# A minibinder interface on dTDP-4-dehydrorhamnose 3,5-epimerase

Target sequence: MQVTKLAIPGAYVFEPKRFGDDRGFFSETYNQKVFDELLPDTNFVQDNHSLSRDVGVLRGLHFQTPPFDQGKLVRVTRGKVLDVIVDIRVGSPTYGQHVAVELSADNWKQLWAPPGMAHGFCTLEPDTEFLYKVTNFYAPDHDAGIAYDDPDLDIDWPVTPDTVIQSEKDKQLPKLKDFNSPFQFKEE

Starting binder sequence: QRPRSNRELFEQAVEIYRRSRSAEEVERLLRRARREGVSDRELRAVLLIVGYHFGDKKRLKAALR

Predicted complex (target, then binder):
């Protein structure tokens, strides 16, 4: 398994191996022993799966506030997304910076977003299936986010306000400047 | 009801641009789709994503002026 350290501290891209023959392939997409070596004390408690039928579907940028904060291990099993994380840990050397990674069934990449990231994605192919493991259960009273199109973030999404498909809830998310982050950066 | 999807339009637009790298040919596809009732929002969304796939977002953003 290849591991790539991202510019945001604590964030990684993982590339599991696929073993193929005429029937298809086998891939060990999560192994706790392997992940515990890189991410000790990380315990996944819930798996989520979404289907987005259209291109240009955007979900995010989301997080849950403490004590229900989430690390996320995200991947795409059909289709393709542009996946984005924004570092919202106060005191981080990369606070307010983002990383954008293409995740697809073809590249088989997984993104690890540690707690303290605002996370979202935009679909780049129809019928995209997005799967992820999280380190905390869904807590609706702690569900929060920041606007995907915040000019201070300057994220180069392949959509515009008149083409993007997003929920009404996501349309109402605050800008970074209007947001007091509940996360603190801790050096490891 | 049949789920809404821009799959067929997207797949056609990608194939045309892959083979020709012609924004003009993609525009012709999109104009036909408009005549068949596809919304301008859907056409523009497809065009932006095709431009992203091939690294030509600026060129293709202008195609539906």
């Amino acid at each position: 398994m290849q591991v790539t350290k991202l510019a945001i501290p604590g964030a990684y891209v993982f590339e599991p191996k696929r073993f193929g023959d005429d029937r298809g392939f086998f891939s060990e997409t999560y192994n706790q022993k392997v992940f515990d070596e890189l991410l000790p004390d990380t315990n996944f408690v819930q798996d989520n799966h979404s289907l987005s039928r259209d291109v240009g579907v955007l979900r995010g940028l989301h997080f849950q506030t403490p004590p229900f904060d989430q690390g996320k291990l995200v991947r795409v099993t059909r289709g393709k997304v542009l996946d984005v994380i924004v570092d919202i840990r106060v005191g981080s050397p990369t606070y307010g910076q983002h990383v954008a990674v293409e995740l697809s069934a073809d590249n088989w990449k997984q993104l690890w977003a540690p707690p303290g990231m605002a996370h979202g994605f935009c679909t780049l192919e129809p019928d995209t299936e997005f799967l992820y493991k999280v380190t905390n259960f869904y807590a609706p009273d702690h569900d929060a986010g920041i606007a995907y199109d915040d000019p201070d973030l300057d994220i180069d999404w392949p959509v515009t306000p008149d083409t993007v498909i997003q929920s009404e809830k996501d349309k109402q998310l605050p800008k970074l400047k209007d947001f007091n982050s509940p996360f603190q950066f801790k050096e490891e | 009801q049949r789920p809404r999807s821009n799959r067929e339009l997207f797949e056609q637009a990608v194939e045309i641009y892959r083979r020709s790298r012609s924004a003009e040919e993609v525009e012709r596809l999109l104009r036909r789709a408009r005549r068949e009732g596809v919304s301008d929002r859907e056409l523009r969304a497809v065009l932006l994503i095709v431009g992203y796939h091939f690294g030509d977002k600026k060129r293709l953003k202008a195609a539906l002026r």

The target is dTDP-4-dehydrorhamnose 3,5-epimerase, and the site consists mostly of loops. Target residues Val55, Leu124, Pro126, Pro158 and Val159 offer nonpolar surface, accompanied by Thr163 and the acidic Asp54, Asp127, Asp156 and Asp162. The 65-residue helical binder meets them with its N-terminal loop and helices 1, 3 and 4.

All structures are computed, and each statement about binding is a prediction drawn from a modelled interface, with nothing measured. Every design is built from and compared with the reference, the best design so far, which is initially the starting sequence.

## The polar edges of the site

Design 1 combines R7P in helix 1 with R41M in helix 3 and is expected to be a weaker binder. In the reference, binder Arg7 forms a salt bridge with target Asp127, and binder Arg41 hydrogen-bonds to the backbone of target Asp162. The variant cannot be placed reliably, so its contacts are unknown. Neither new side chain can make those polar interactions, and proline may also disturb the helix, so either edit could be responsible.

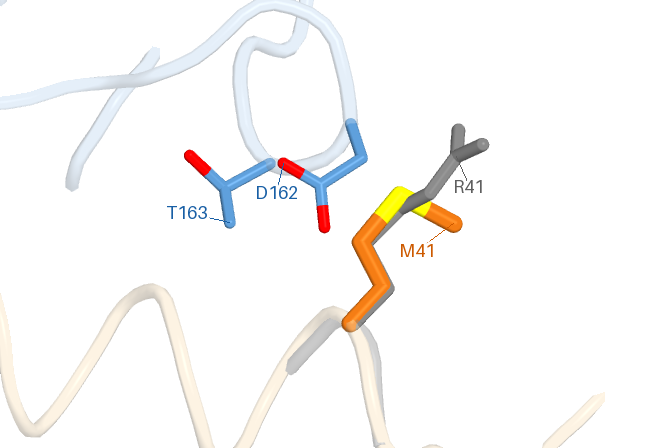
R41M near target Asp162 and Thr163, with the variant laid onto the earlier pose, the old side chain gray, the new one orange and target residues blue. The close-ups each come from a single predicted structure, whose polar contacts are dashed; a bond that most other predictions lack is treated as absent in the text.

Design 2 introduces S5W in the N-terminal loop and is predicted to be tolerated, leaving the reference unchanged. The serine only grazes target Arg53 and Asp54, whereas the tryptophan rests against Val55. Binder Arg7 meanwhile loses its packing against target Asp127, which may offset the added nonpolar contact.

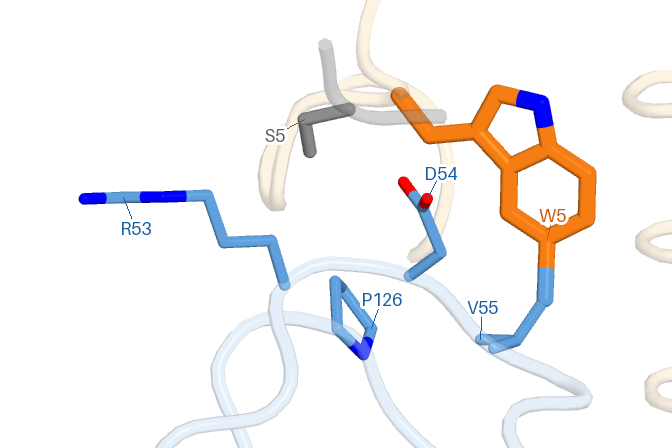
S5W beside target Arg53, Asp54, Val55 and Pro126.

In design 3, the helix 4 edit K57R is predicted to be advantageous and enters the reference. Both side chains form a salt bridge with target Asp156. Arginine's broad guanidinium group may pair with the carboxylate more favorably, although the contacts themselves show no difference.

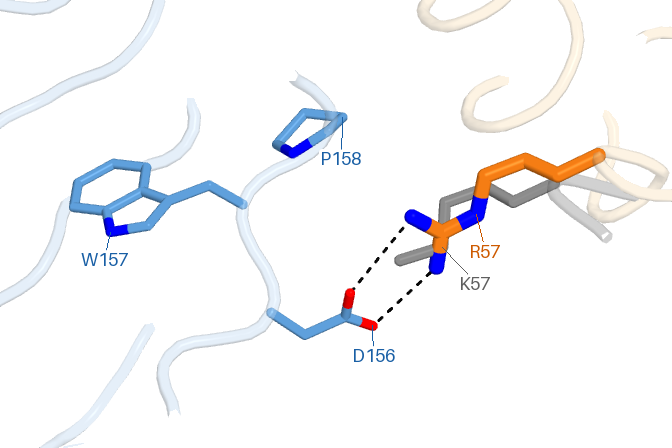
K57R with target Asp156, Trp157 and Pro158.

## Helix 3 and its neighbors

Design 4 pairs R44K in helix 3 with R57V and is expected to bind about as well as the reference, so neither edit is kept. Binder Lys44 preserves the salt bridge to target Asp162 and adds contact with Thr163. Binder Val57 trades the bridge to target Asp156 for packing against Pro158, while the N-terminal loop gains hydrogen bonds to target Asp54 and Val55. These gains may compensate for the lost charge pair.

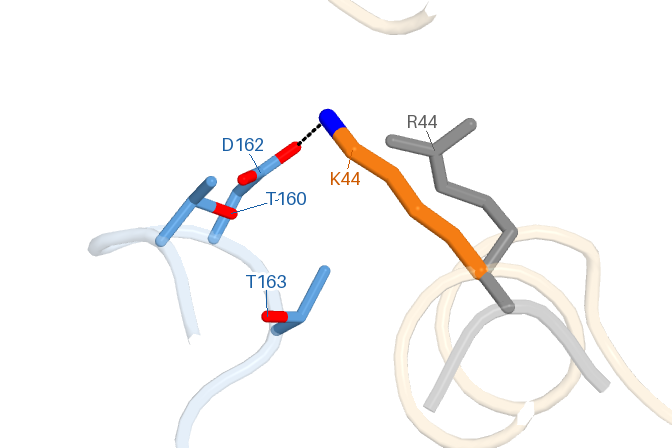
R44K near target Thr160, Asp162 and Thr163.

Design 5 shortens a helix 3 side chain with L48A, which is predicted to be tolerated but is not adopted. The leucine touches target Val159 and Thr163, and the alanine reaches only Thr163. Binder Ile49 gains contact with target Gly56, while helix 1 loses some packing. A bulky side chain thus appears dispensable at position 48.

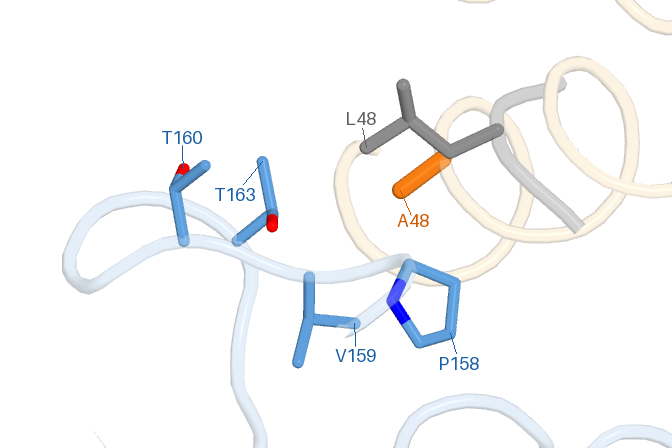
L48A with target Pro158, Val159, Thr160 and Thr163.

Design 6 carries E11Y in helix 1 and D40E, A45V and H53L in helix 3. It is expected to be a stronger binder and becomes the reference. Binder Tyr11 lies against target Pro126, where the glutamate has no lasting contact. Binder Val45 packs against target Thr163, which the alanine only brushes. Binder Leu53 meets target Leu124, whereas His53 in the preceding reference merely grazes target Lys80. Position 40 stays out of contact.

Better nonpolar coverage plausibly outweighs the packing lost at binder Arg7, Leu48 and Tyr52, but no single edit can be credited.

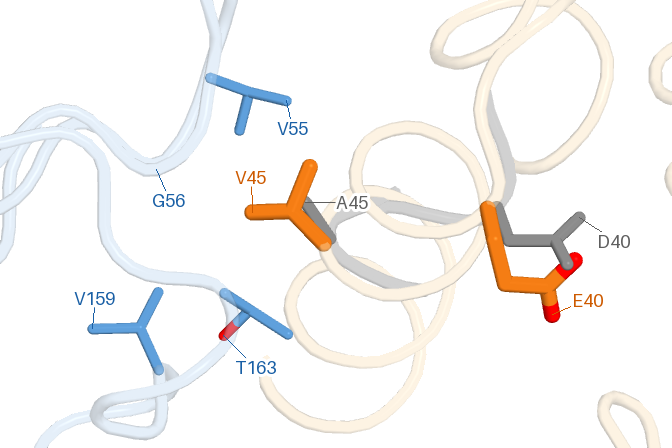
A45V and D40E, shown with target Val55, Gly56, Val159 and Thr163.

For design 7, S20T in helix 1, the prediction is essentially unchanged, and the reference keeps its serine. Neither side chain engages the target steadily, consistent with a conservative edit outside the interface.

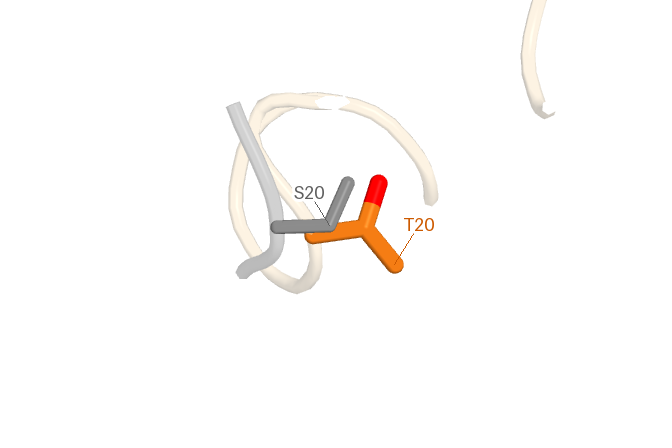
S20T, with no target residue close enough to draw.

Design 8 combines R7Y, I49W, Y52R and R57F, a set predicted to be severely damaging and therefore discarded. In the reference, Ile49 and Tyr52 of helix 3 both cover target Leu124 and Pro158, and Ile49 also reaches target Val55. Binder Arg7 and Arg57 pair with target Asp127 and Asp156. No dependable bound arrangement emerges for the variant. Tryptophan may crowd the nonpolar patch, arginine brings charge to it, and the aromatic replacements at 7 and 57 cannot form salt bridges, but these possible costs cannot be separated.

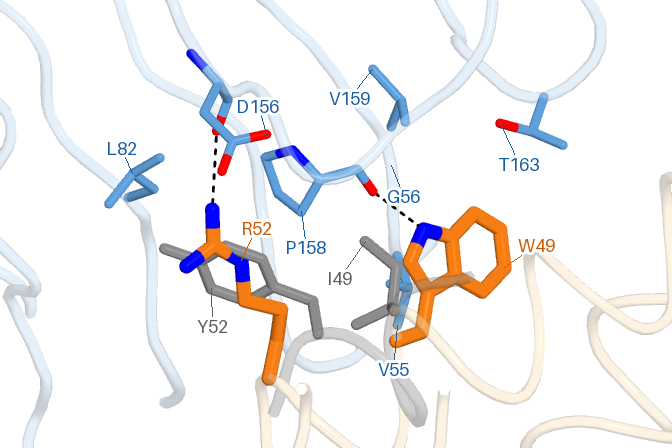
I49W and Y52R among target residues including Val55, Gly56, Leu82 and Pro158.

## The Asp127 and Thr163 contacts and the supporting scaffold

With R7K and the helix 2 edit E27R, design 9 is expected to be a stronger binder, and both edits are carried forward. Binder Lys7 retains the packing against target Pro126 and the salt bridge with Asp127, but lacks the arginine's close approach to the like charge of target Arg78. Binder Ile49 also gains contact with target Gly56. Reduced repulsion is a reasonable explanation, although position 27, out of contact before and after, could contribute indirectly.

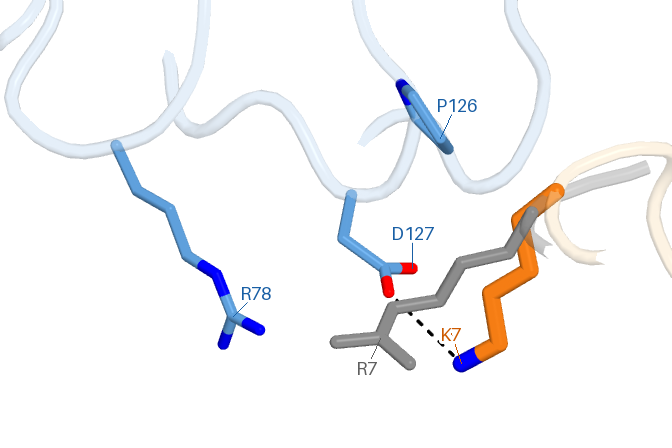
R7K with target Arg78, Pro126 and Asp127.

Design 10 makes the edits K7Y and V45T, which together are predicted to be damaging and are dropped. Binder Tyr7 still touches target Pro126 but gives up the Asp127 salt bridge. Binder Thr45 contacts target Val55 instead of Thr163, and binder Asn6 loses its backbone hydrogen bond to target Asp54. The missing charge pair and a hydroxyl placed beside nonpolar surface are both plausible costs.

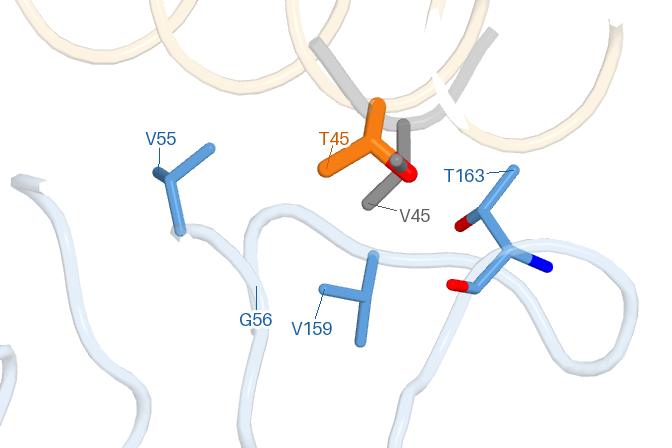
V45T near target Val55, Gly56, Val159 and Thr163.

Design 11 spreads its edits across helix 2 (R28E), the following loop (V38A), helix 3 (E42M) and helix 4 (A63V). The combination is predicted to be advantageous and becomes the reference. None of these positions holds a steady contact with the target before or after, so the contacts do not explain the gain.

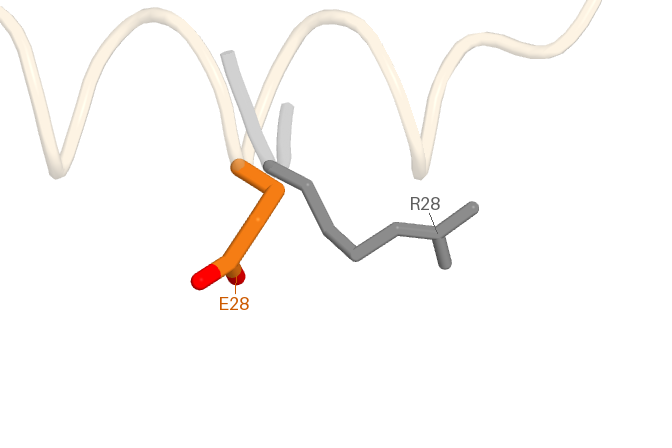
R28E, with no target residue near enough to appear.

In design 12, V45P is expected to give a much weaker binder, so the valine stays. The proline still touches target Thr163 and also reaches Ile165. However, binder Arg41 loses its hydrogen bond to the backbone of target Asp162, and binder Ser5 loses one to target Asp54. Proline lacks the amide hydrogen that a helix relies on, so it probably distorts helix 3 and displaces other contacts.

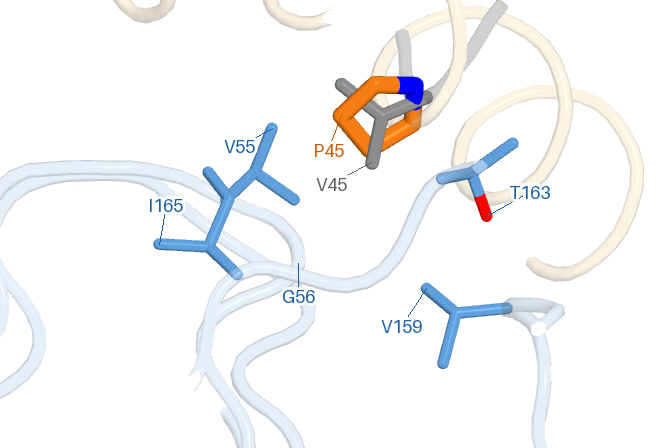
V45P with target Val55, Gly56, Val159, Thr163 and Ile165.

Design 13 places S39P in the loop before helix 3 and is predicted to be tolerated, without replacing the reference. Neither residue has a persistent target contact, though binder Arg41 gains packing against target Asp162. This loop presumably accommodates proline more easily than the helix does.

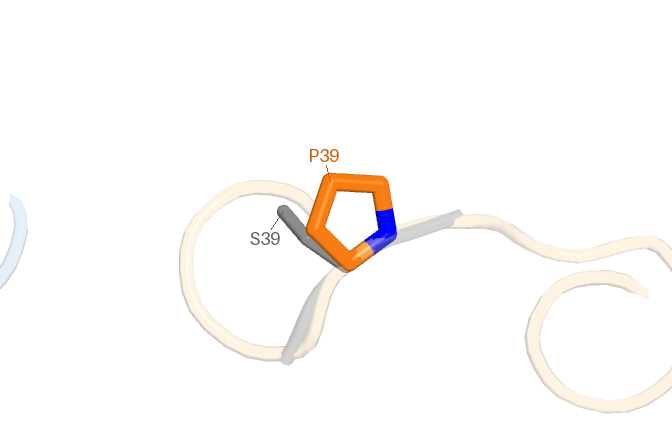
S39P, with no target residue within drawing distance.

Design 14 joins L43I in helix 3 to D56A in the next loop. Little change in binding is expected, and the reference stands. Both positions remain outside the interface. Binder Ser5 and Asn6 lose hydrogen bonds to target Asp54, while binder Arg2 no longer sits near the like-charged target Arg53, changes that may balance.

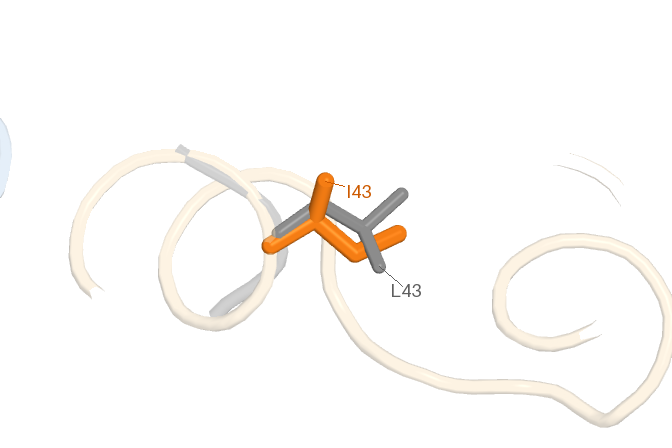
L43I, with no target residue close enough to show.

## Helix 1 and the N-terminal loop

Design 15 restores starting residues through K7R, Y11E, A38V and M42E. It is expected to be a weaker binder and is set aside. Binder Arg7 keeps the salt bridge to target Asp127 but again approaches Arg78, and binder Glu11 loses the tyrosine's contact with target Pro126. Positions 38 and 42 remain out of contact. The result fits the interpretations of designs 6 and 9 without isolating any edit.

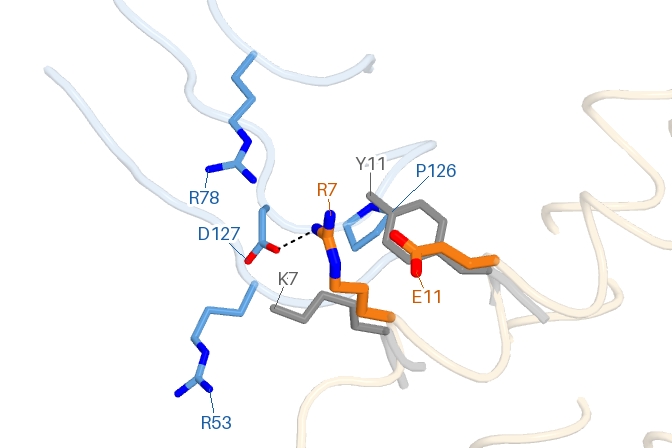
K7R and Y11E near target Arg53, Arg78, Pro126 and Asp127.

Design 16 contains N6Q, Q12E, M42R and L43V, which are predicted to be tolerated and are not retained. Like the asparagine, binder Gln6 touches target Asp54 and hydrogen-bonds to the Val55 backbone. It adds packing against Val55 but loses the backbone hydrogen bond to Asp54. The other edited positions, in helices 1 and 3, make no steady target contact. Binder Ser5 and Ile49 lose contacts with target Asp54 and Gly56, perhaps offset by the separation of binder Arg2 from target Arg53.

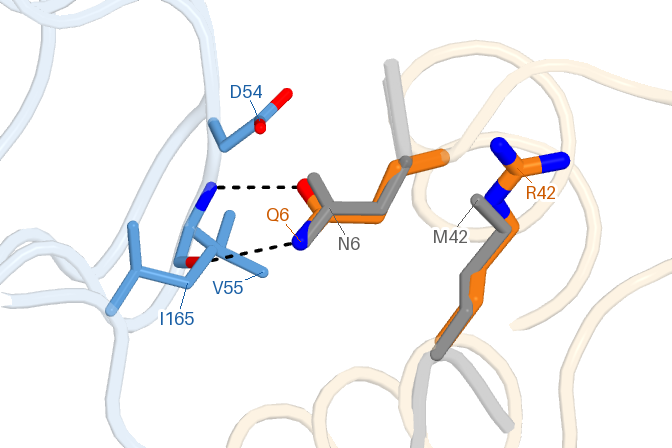
N6Q and M42R, shown with target Asp54, Val55 and Ile165.

## The interface as a whole

Design 11 is the best overall. It has a confidently modelled interface and is expected to be a far stronger binder than the start. It carries R7K, E11Y, E27R, R28E, V38A, D40E, E42M, A45V, H53L, K57R and A63V.

Final binder sequence: QRPRSNKELFYQAVEIYRRSRSAEEVRELLRRARREGASERMLRVVLLIVGYLFGDRKRLKAVLR

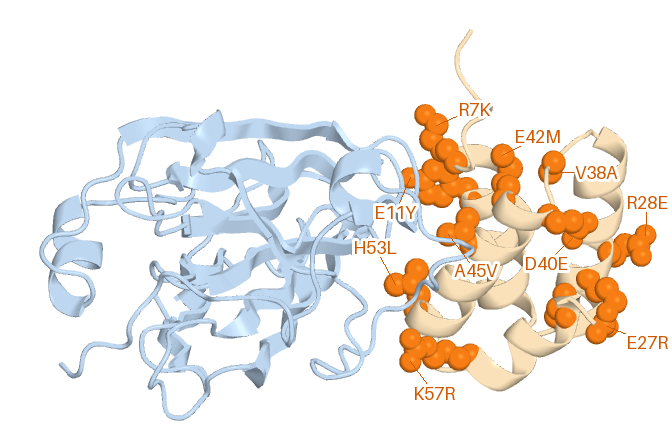
The whole final complex, with the target pale blue, the binder pale orange and side chains that differ from the start as orange spheres.

The predictions favor a largely nonpolar face on helix 3. Binder Ile49, Tyr52 and Leu53 together cover target Val55, Leu124 and Pro158, and binder Val45 meets target Thr163, while position 48 can be small. On helix 1, the aromatic Phe10 and Tyr11 cover target Pro126.

Around this face, the favored arrangement pairs positive side chains with target aspartates. Lysine at binder position 7 reaches Asp127 while avoiding target Arg78. At position 57, opposite Asp156, arginine is preferred to lysine, although valine is tolerated alongside R44K. Binder Asn6 and Arg41 add hydrogen bonds to the target backbone.

The clearest thing to avoid is proline at position 45, within helix 3. On evidence from combined edits only, the predictions also disfavor removing the charge at position 7, and placing glutamate at 11, methionine at 41, threonine at 45, tryptophan at 49 or arginine at 52.